# Substitutions in a minibinder against a Mop domain protein

The surface that the binder covers on its target, a Mop domain-containing protein from Cytophagia, is built mostly from strands and loops. The strands present hydrophobic side chains, while the loops and a helix add polar and charged ones. The binder has 88 residues and meets this surface with its first two helices.

Target sequence: MNSFKAKISDIKTSGSFSLVSLNANGLKLKSIVIDTPETADYIQLNNEVNVIFKELEASIAIQANLPISLQNQISGDITDIQKGQLLARITLQTQVGPITSVITSGSADKLGLTVGQEVFALIKTNELMLSKE

Starting binder sequence: SRSPAERAMYSFAVSLLIKTLHAPLDAGPLTVDVVRHYQRRYREVFADDQDPIVESLFDALERAVAAGDDAEASRTIDRIERQMMANN

A model of the two together, with the target as the first chain:
């Protein structure tokens, strides 16, 4: 589980859902939540929240700014690769601290991932969660 | 009956509710106040799809959280998901 602090920078609400834009040390992120400013006090501009996502839900790209629908892209340098027979755990040092991603070992091989390489963690807006504290 | 688009939106809303309940168990404490908040959100978001079994499971979740029983809380959240998805 990855977790770090961010501030709410924008809120777009439609029905029961809000698309929340976040800033974490200049890193811009987006999360879709089942809360609104009318239903939860923490949904307010400039509030600090915890951003949370699972390592299994983080994909790895070796190129910046891919034209894909994944709105969350976190740049970082690989500091560790723990490869098993099926899965590889990739650790990145990023501007929000260490981030982990778990991908298949075959994918890590095809991408040629090595320690020291700059890569991008990609997370869907509905896989990036918020908590009040 | 639901159209394919309505089934997708239902599944999406269920997924968000369930992930929101699971996240505090993994990253920070799930509290009784958080359970009560998302039980109210369940009533509001799924107003046309109310299920007394889901309400009973939210009550059981609150009891597990009040008892500090994280394993039972996790199992109860999974039961809520299964029950809600069965209604889709």
């Amino acid at each position: 589980m990855n977790s770090f602090k961010a501030k709410i920078s924008d809120i777009k609400t439609s029905g029961s859902f809000s698309l929340v834009s976040l800033n974490a040390n200049g890193l811009k992120l987006k999360s879709i939540v089942i809360d609104t400013p009318e239903t939860a006090d923490y949904i307010q501009l400039n509030n600090e929240v915890n951003v949370i996502f699972k390592e299994l839900e983080a994909s790895i790209a070796i190129q910046a700014n891919l034209p894909i629908s994944l709105q969350n892209q976190i740049s970082g340098d690989i500091t560790d690769i723990q490869k098993g027979q099926l899965l590889a755990r990739i650790t990145l040092q990023t501007q929000v601290g260490p981030i982990t991603s778990v991908i298949t070992s075959g994918s890590a091989d095809k991408l040629g991932l090595t320690v020291g390489q700059e890569v991008f963690a990609l997370i869907k807006t509905n896989e990036l969660m918020l908590s009040k504290e | 009956s639901r159209s394919p688009a309505e089934r997708a939106m239902y599944s999406f809303a269920v997924s968000l509710l369930i992930k929101t309940l699971h996240a505090p168990l993994d990253a920070g404490p799930l509290t009784v106040d958080v359970v009560r908040h998302y039980q109210r959100r369940y009533r509001e978001v799924f107003a046309d799809d109310q299920d007394p079994i889901v309400e009973s499971l939210f009550d059981a979740l609150e009891r597990a959280v009040a008892a500090g029983d994280d394993a039972e809380a996790s199992r109860t959240i999974d039961r809520i998901e299964r029950q809600m998805m069965a209604n889709n």

All structures and binding outcomes here are computed predictions, and none is an experimental measurement. Each variant makes one substitution in the working design, the best binder so far, and is compared with it.

## 1. Glu44Gln

Glu44Gln, in the binder's second helix, is predicted to be harmless. Both side chains only graze target Thr39, which suggests that the negative charge contributes little here. With nothing gained, the working design keeps Glu44.

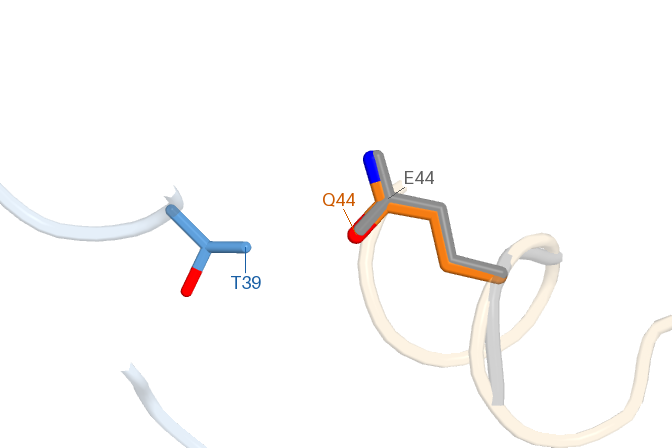
Glu44Gln beside target Thr39, with the old side chain in gray, the new one in orange and the target in blue. Only one of the repeated predictions is pictured each time, with dashes for its possible hydrogen bonds; the text goes by what most predictions agree on, which may be fewer bonds.

## 2. Val34Glu

Val34Glu, also in the second helix, leaves the ranking about the same. Neither residue makes a lasting contact with the target. Binder His37 stops packing against target Ala40, apparently at little cost, and Val34 stays.

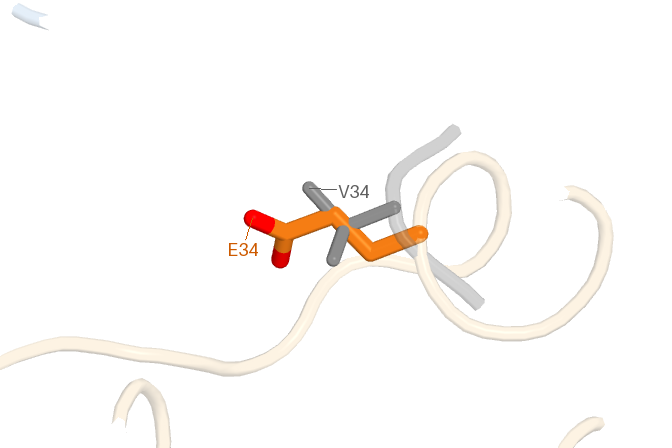
Val34Glu, with no target residue close enough to draw.

## 3. Lys19Leu

Lys19Leu, in the first helix, is expected to hurt. Lysine forms salt bridges with target Glu57 and Glu127 and rests against Met129. Leucine keeps the hydrophobic contact but cannot pair with either carboxylate, which probably explains the drop. Binder Tyr38 also loses its packing against target Ile34. Lys19 is retained.

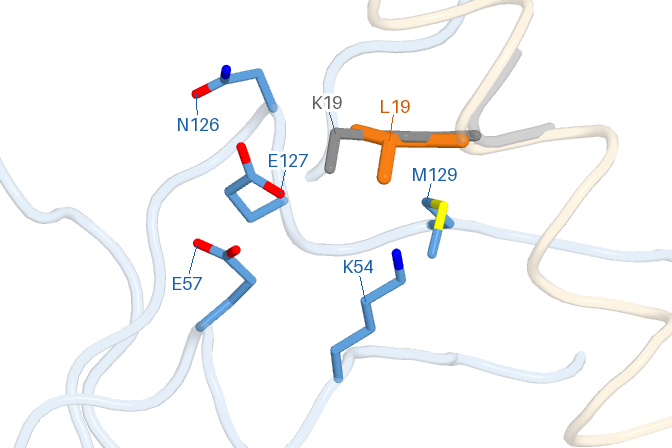
Lys19Leu with target Lys54, Glu57, Asn126, Glu127 and Met129.

## 4. Arg41Asn

With Arg41Asn in the second helix, the variant is expected to be a much weaker binder. Arginine hydrogen-bonds to the backbone of target Ser16 and Ile34, forms a salt bridge with Asp35 and lies against Thr39. The variant cannot be placed on the target with confidence, so its contacts are unknown. A short, neutral asparagine seems unlikely to sustain that network, and Arg41 stays.

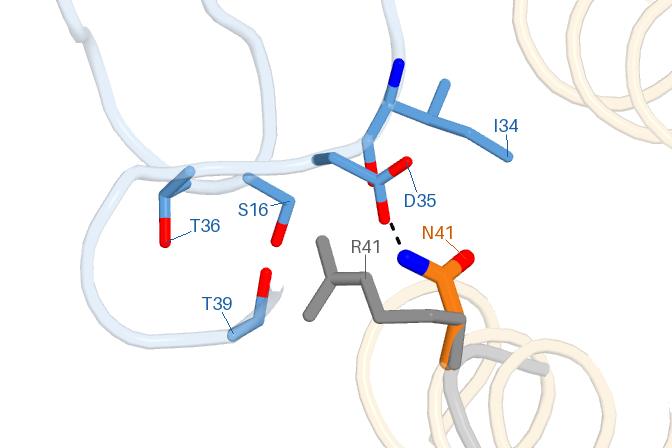
Arg41Asn with target Ser16, Ile34, Asp35, Thr36 and Thr39.

## 5. Pro29Lys

Pro29Lys, in the loop between the two helices, ranks about level with the working design. Proline has no stable contact, whereas lysine brushes target Glu133. Meanwhile binder Ala27 loses its contact with target Ile52, so a small gain and a small loss may cancel. The variant is set aside.

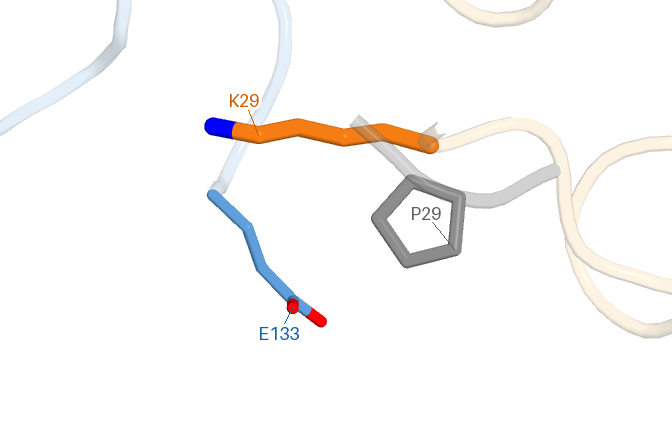
Pro29Lys near target Glu133.

## 6. Asp49Asn

The loop substitution Asp49Asn is expected neither to help nor to hurt, and is not adopted. Neither side chain engages the target consistently. Packing between binder Tyr38 and target Ile34 disappears here without a penalty, so that loss alone is a poor explanation for the Lys19Leu result.

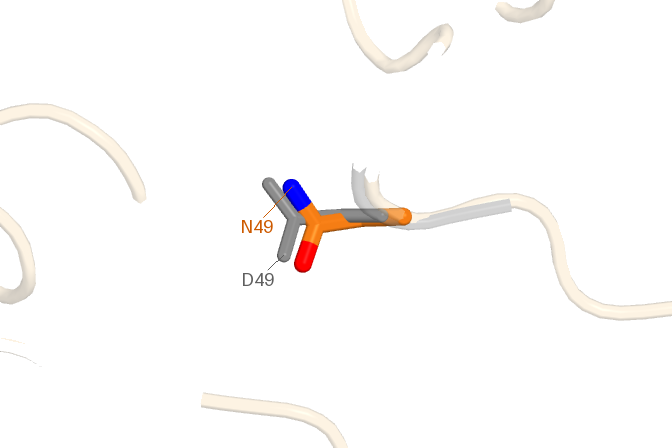
Asp49Asn, with no target residue near enough to show.

## 7. Tyr10Arg

Tyr10Arg, in the first helix, is predicted to make little difference. Although binder Met9 and Phe12 sit against target Phe17, position 10 finds no steady partner with either an aromatic or a charged side chain. Binder Tyr38 again leaves target Ile34, and the working design is unchanged.

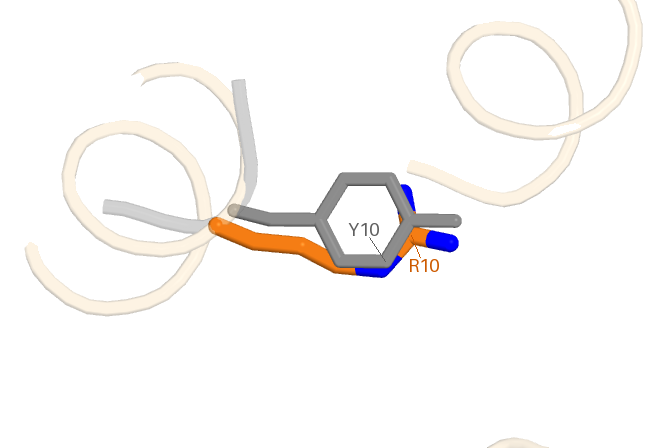
Tyr10Arg, with no target residue within drawing distance.

## 8. Ala27Pro

Ala27Pro, late in the first helix, ranks lower. Alanine packs against target Ile52, while proline only skims Asn50, Lys132 and Glu133. Binder Leu25 gains a contact with target Ser131, but binder Asp26 loses target Met1. Proline lacks the backbone NH used in helical hydrogen bonds and may reshape this segment unfavorably. Ala27 is kept.

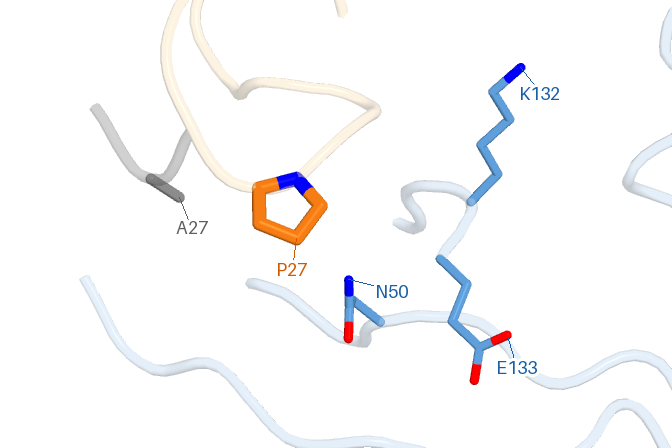
Ala27Pro with target Asn50, Lys132 and Glu133, the old binder overlaid on the new pose.

## 9. Asp26Glu

Asp26Glu, in the first helix, is predicted to be harmless. Both acids lie against target Met1, so the site seems to tolerate an extra methylene without benefiting from it. Binder Tyr38 loses target Ile34 once more, and Asp26 remains.

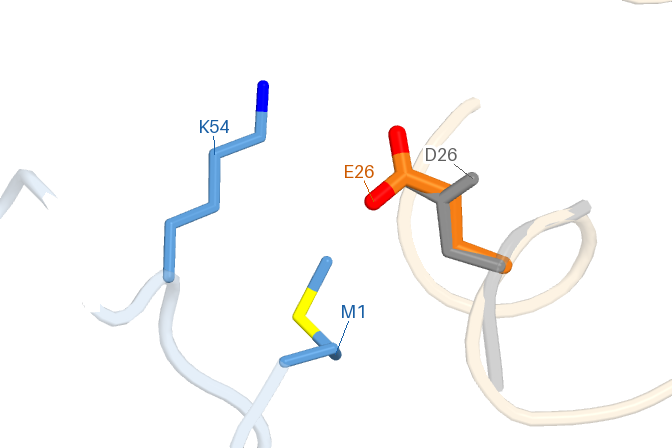
Asp26Glu with target Met1 and Lys54.

## 10. Arg41Lys

Arg41Lys is predicted to be harmful. Lysine preserves the salt bridge to target Asp35 and the hydrogen bond to the Ile34 backbone, and it also packs against Asp35 and hydrogen-bonds to Thr39. The bond to the target's Ser16 backbone is lost, as is binder Tyr38's packing against Ile34.

The penalty is smaller than with asparagine, which suggests that length and positive charge do part of the job. Arginine's branched guanidinium group probably does the rest by reaching both backbone sites. Arg41 stays.

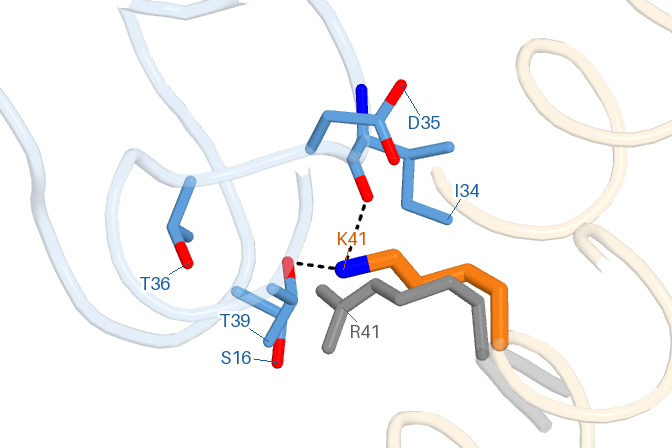
Arg41Lys with target Ser16, Ile34, Asp35, Thr36 and Thr39.

## 11. Glu44Arg

Glu44Arg ranks far lower and is discarded. Glutamate's faint contact with target Thr39 gives way to no persistent contact. Elsewhere, binder Asp26, Ala27 and His37 lose their packing against target Met1, Ile52 and Ala40, respectively.

Because glutamine is tolerated here, removing the negative charge is unlikely to be the cause. A second arginine one turn from binder Arg41 might disturb it, but the local contacts do not explain so large a drop.

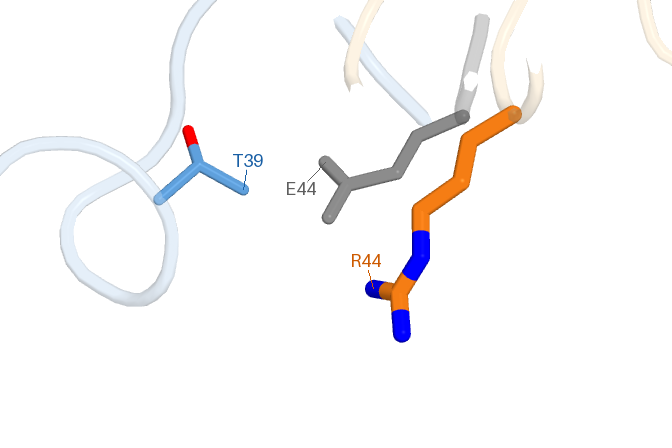
Glu44Arg with target Thr39.

## 12. Leu17Ala

Leu17Ala, in the first helix, is expected to give a weaker binder. Both residues make only glancing contact with target Ile34, and the loss of packing between binder Tyr38 and that isoleucine also occurs in harmless variants. The contacts therefore leave the cause open, though leucine's bulk may support the binder's own helix packing. Leu17 is retained.

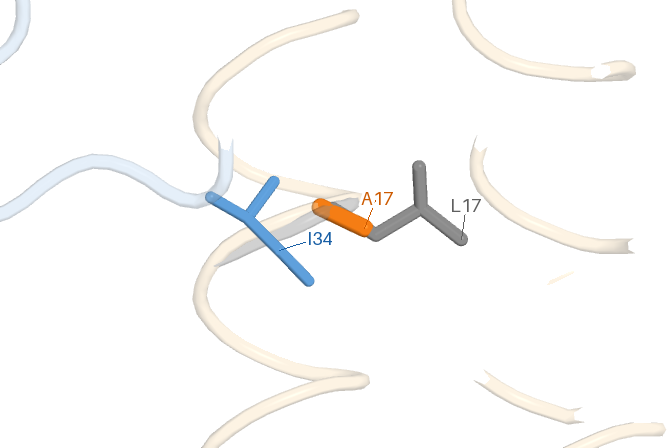
Leu17Ala beside target Ile34.

## 13. Pro24Leu

Pro24Leu, in the first helix, is expected to help. Proline makes no lasting target contact, whereas leucine packs against Ser131 on a target strand. The gain may come from this added contact, from replacing proline with a residue better suited to a helix, or from both. Leu24 enters the working design.

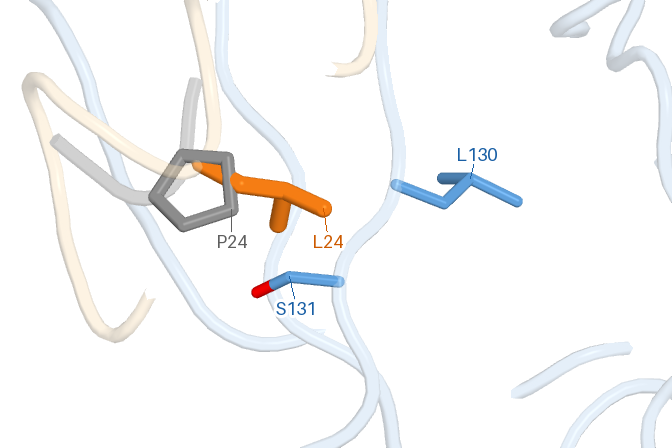
Pro24Leu with target Leu130 and Ser131.

## 14. Pro29Lys

Pro29Lys, now made alongside Leu24, ranks higher. Where proline has no steady partner, lysine lightly touches target Asn50, Ser131, Lys132 and Glu133. Its length and charge may suit this polar edge, although no salt bridge is modelled.

The same substitution is neutral in variant 5, and the two backgrounds differ only at position 24. Leu24 may therefore position the loop so that lysine becomes useful. The working design now carries both substitutions.

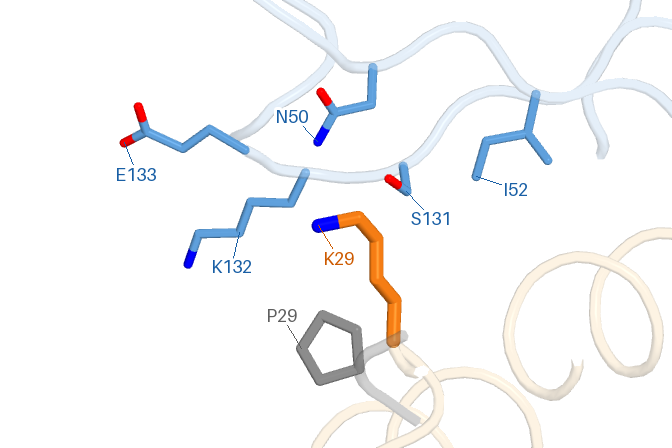
Pro29Lys with target Asn50, Ile52, Ser131, Lys132 and Glu133.

## 15. Glu44Gln

Glu44Gln, repeated with Leu24 and Lys29 present, has no clear effect on the ranking. Acid and amide alike just reach target Thr39, so they appear interchangeable in this background too. Glu44 is carried forward.

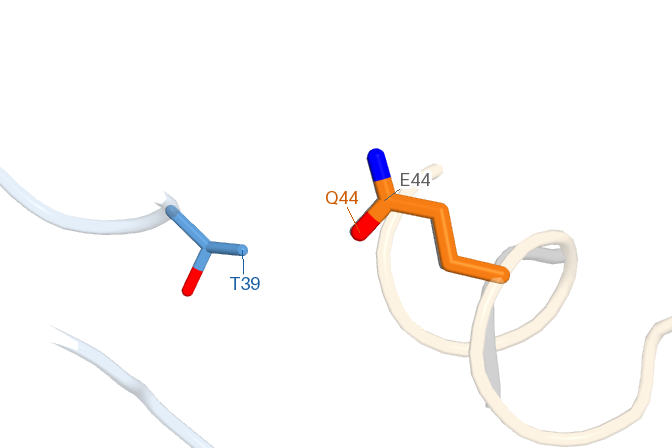
Glu44Gln next to target Thr39.

## 16. Arg41Asn

Arg41Asn, in the same background, is predicted to be very harmful. Asparagine keeps a hydrogen bond to the backbone of target Ile34 but loses the Ser16 bond, the Asp35 salt bridge and the Thr39 packing. Binder Tyr38 also comes away from target Ile34. The gains at positions 24 and 29 do not appear to compensate, and Arg41 is kept.

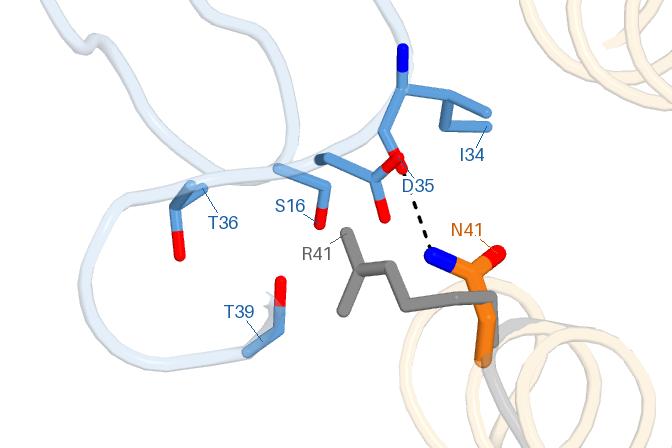
Arg41Asn among target Ser16, Ile34, Asp35, Thr36 and Thr39.

## The final design

The best design carries Pro24Leu and Pro29Lys. It ranks far higher than the starting binder, and its interface is predicted with confidence.

Final binder sequence: SRSPAERAMYSFAVSLLIKTLHALLDAGKLTVDVVRHYQRRYREVFADDQDPIVESLFDALERAVAAGDDAEASRTIDRIERQMMANN

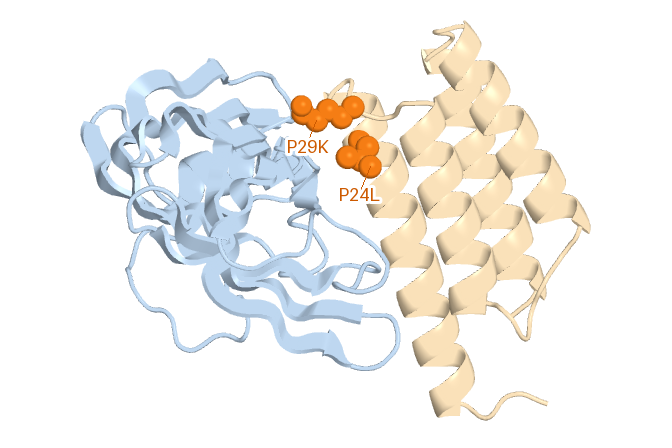
The whole final complex, with the target in pale blue, the binder in pale orange and the Pro24Leu and Pro29Lys side chains as orange spheres.

## What this target wants from a binder

The predictions favor hydrophobic packing on the target's strands, combined with positive side chains that pair with particular acids. In the final model, binder Met9, Phe12, Ala13 and Leu16 gather around target Phe17, with Leu16 also covering Ile32, Val33 and Ile34. Binder Tyr38 and Val45 meet target Ile34, binder Ala23 rests on target Met129, and binder His37 and Tyr38 hydrogen-bond to target Asp35. None of these binder positions is varied, so their importance is inferred from the structure alone.

The clearest preference is for arginine at binder position 41, where it joins target Asp35 and the backbone of Ser16 and Ile34. Position 19 favors lysine over leucine, probably because it pairs with target Glu57 and Glu127. Near the target's C-terminal end, the predictions favor leucine at binder position 24 against target Ser131 and, with that leucine present, lysine at position 29.

The substitutions tried at binder positions 10, 26, 34 and 49 make little predicted difference, as does glutamine at 44. The predictions argue against replacing Arg41, even with lysine, and against Lys19Leu, Leu17Ala, proline at 27 and arginine at 44. Positions 17 and 44 show that a residue with little target contact is not always free to change.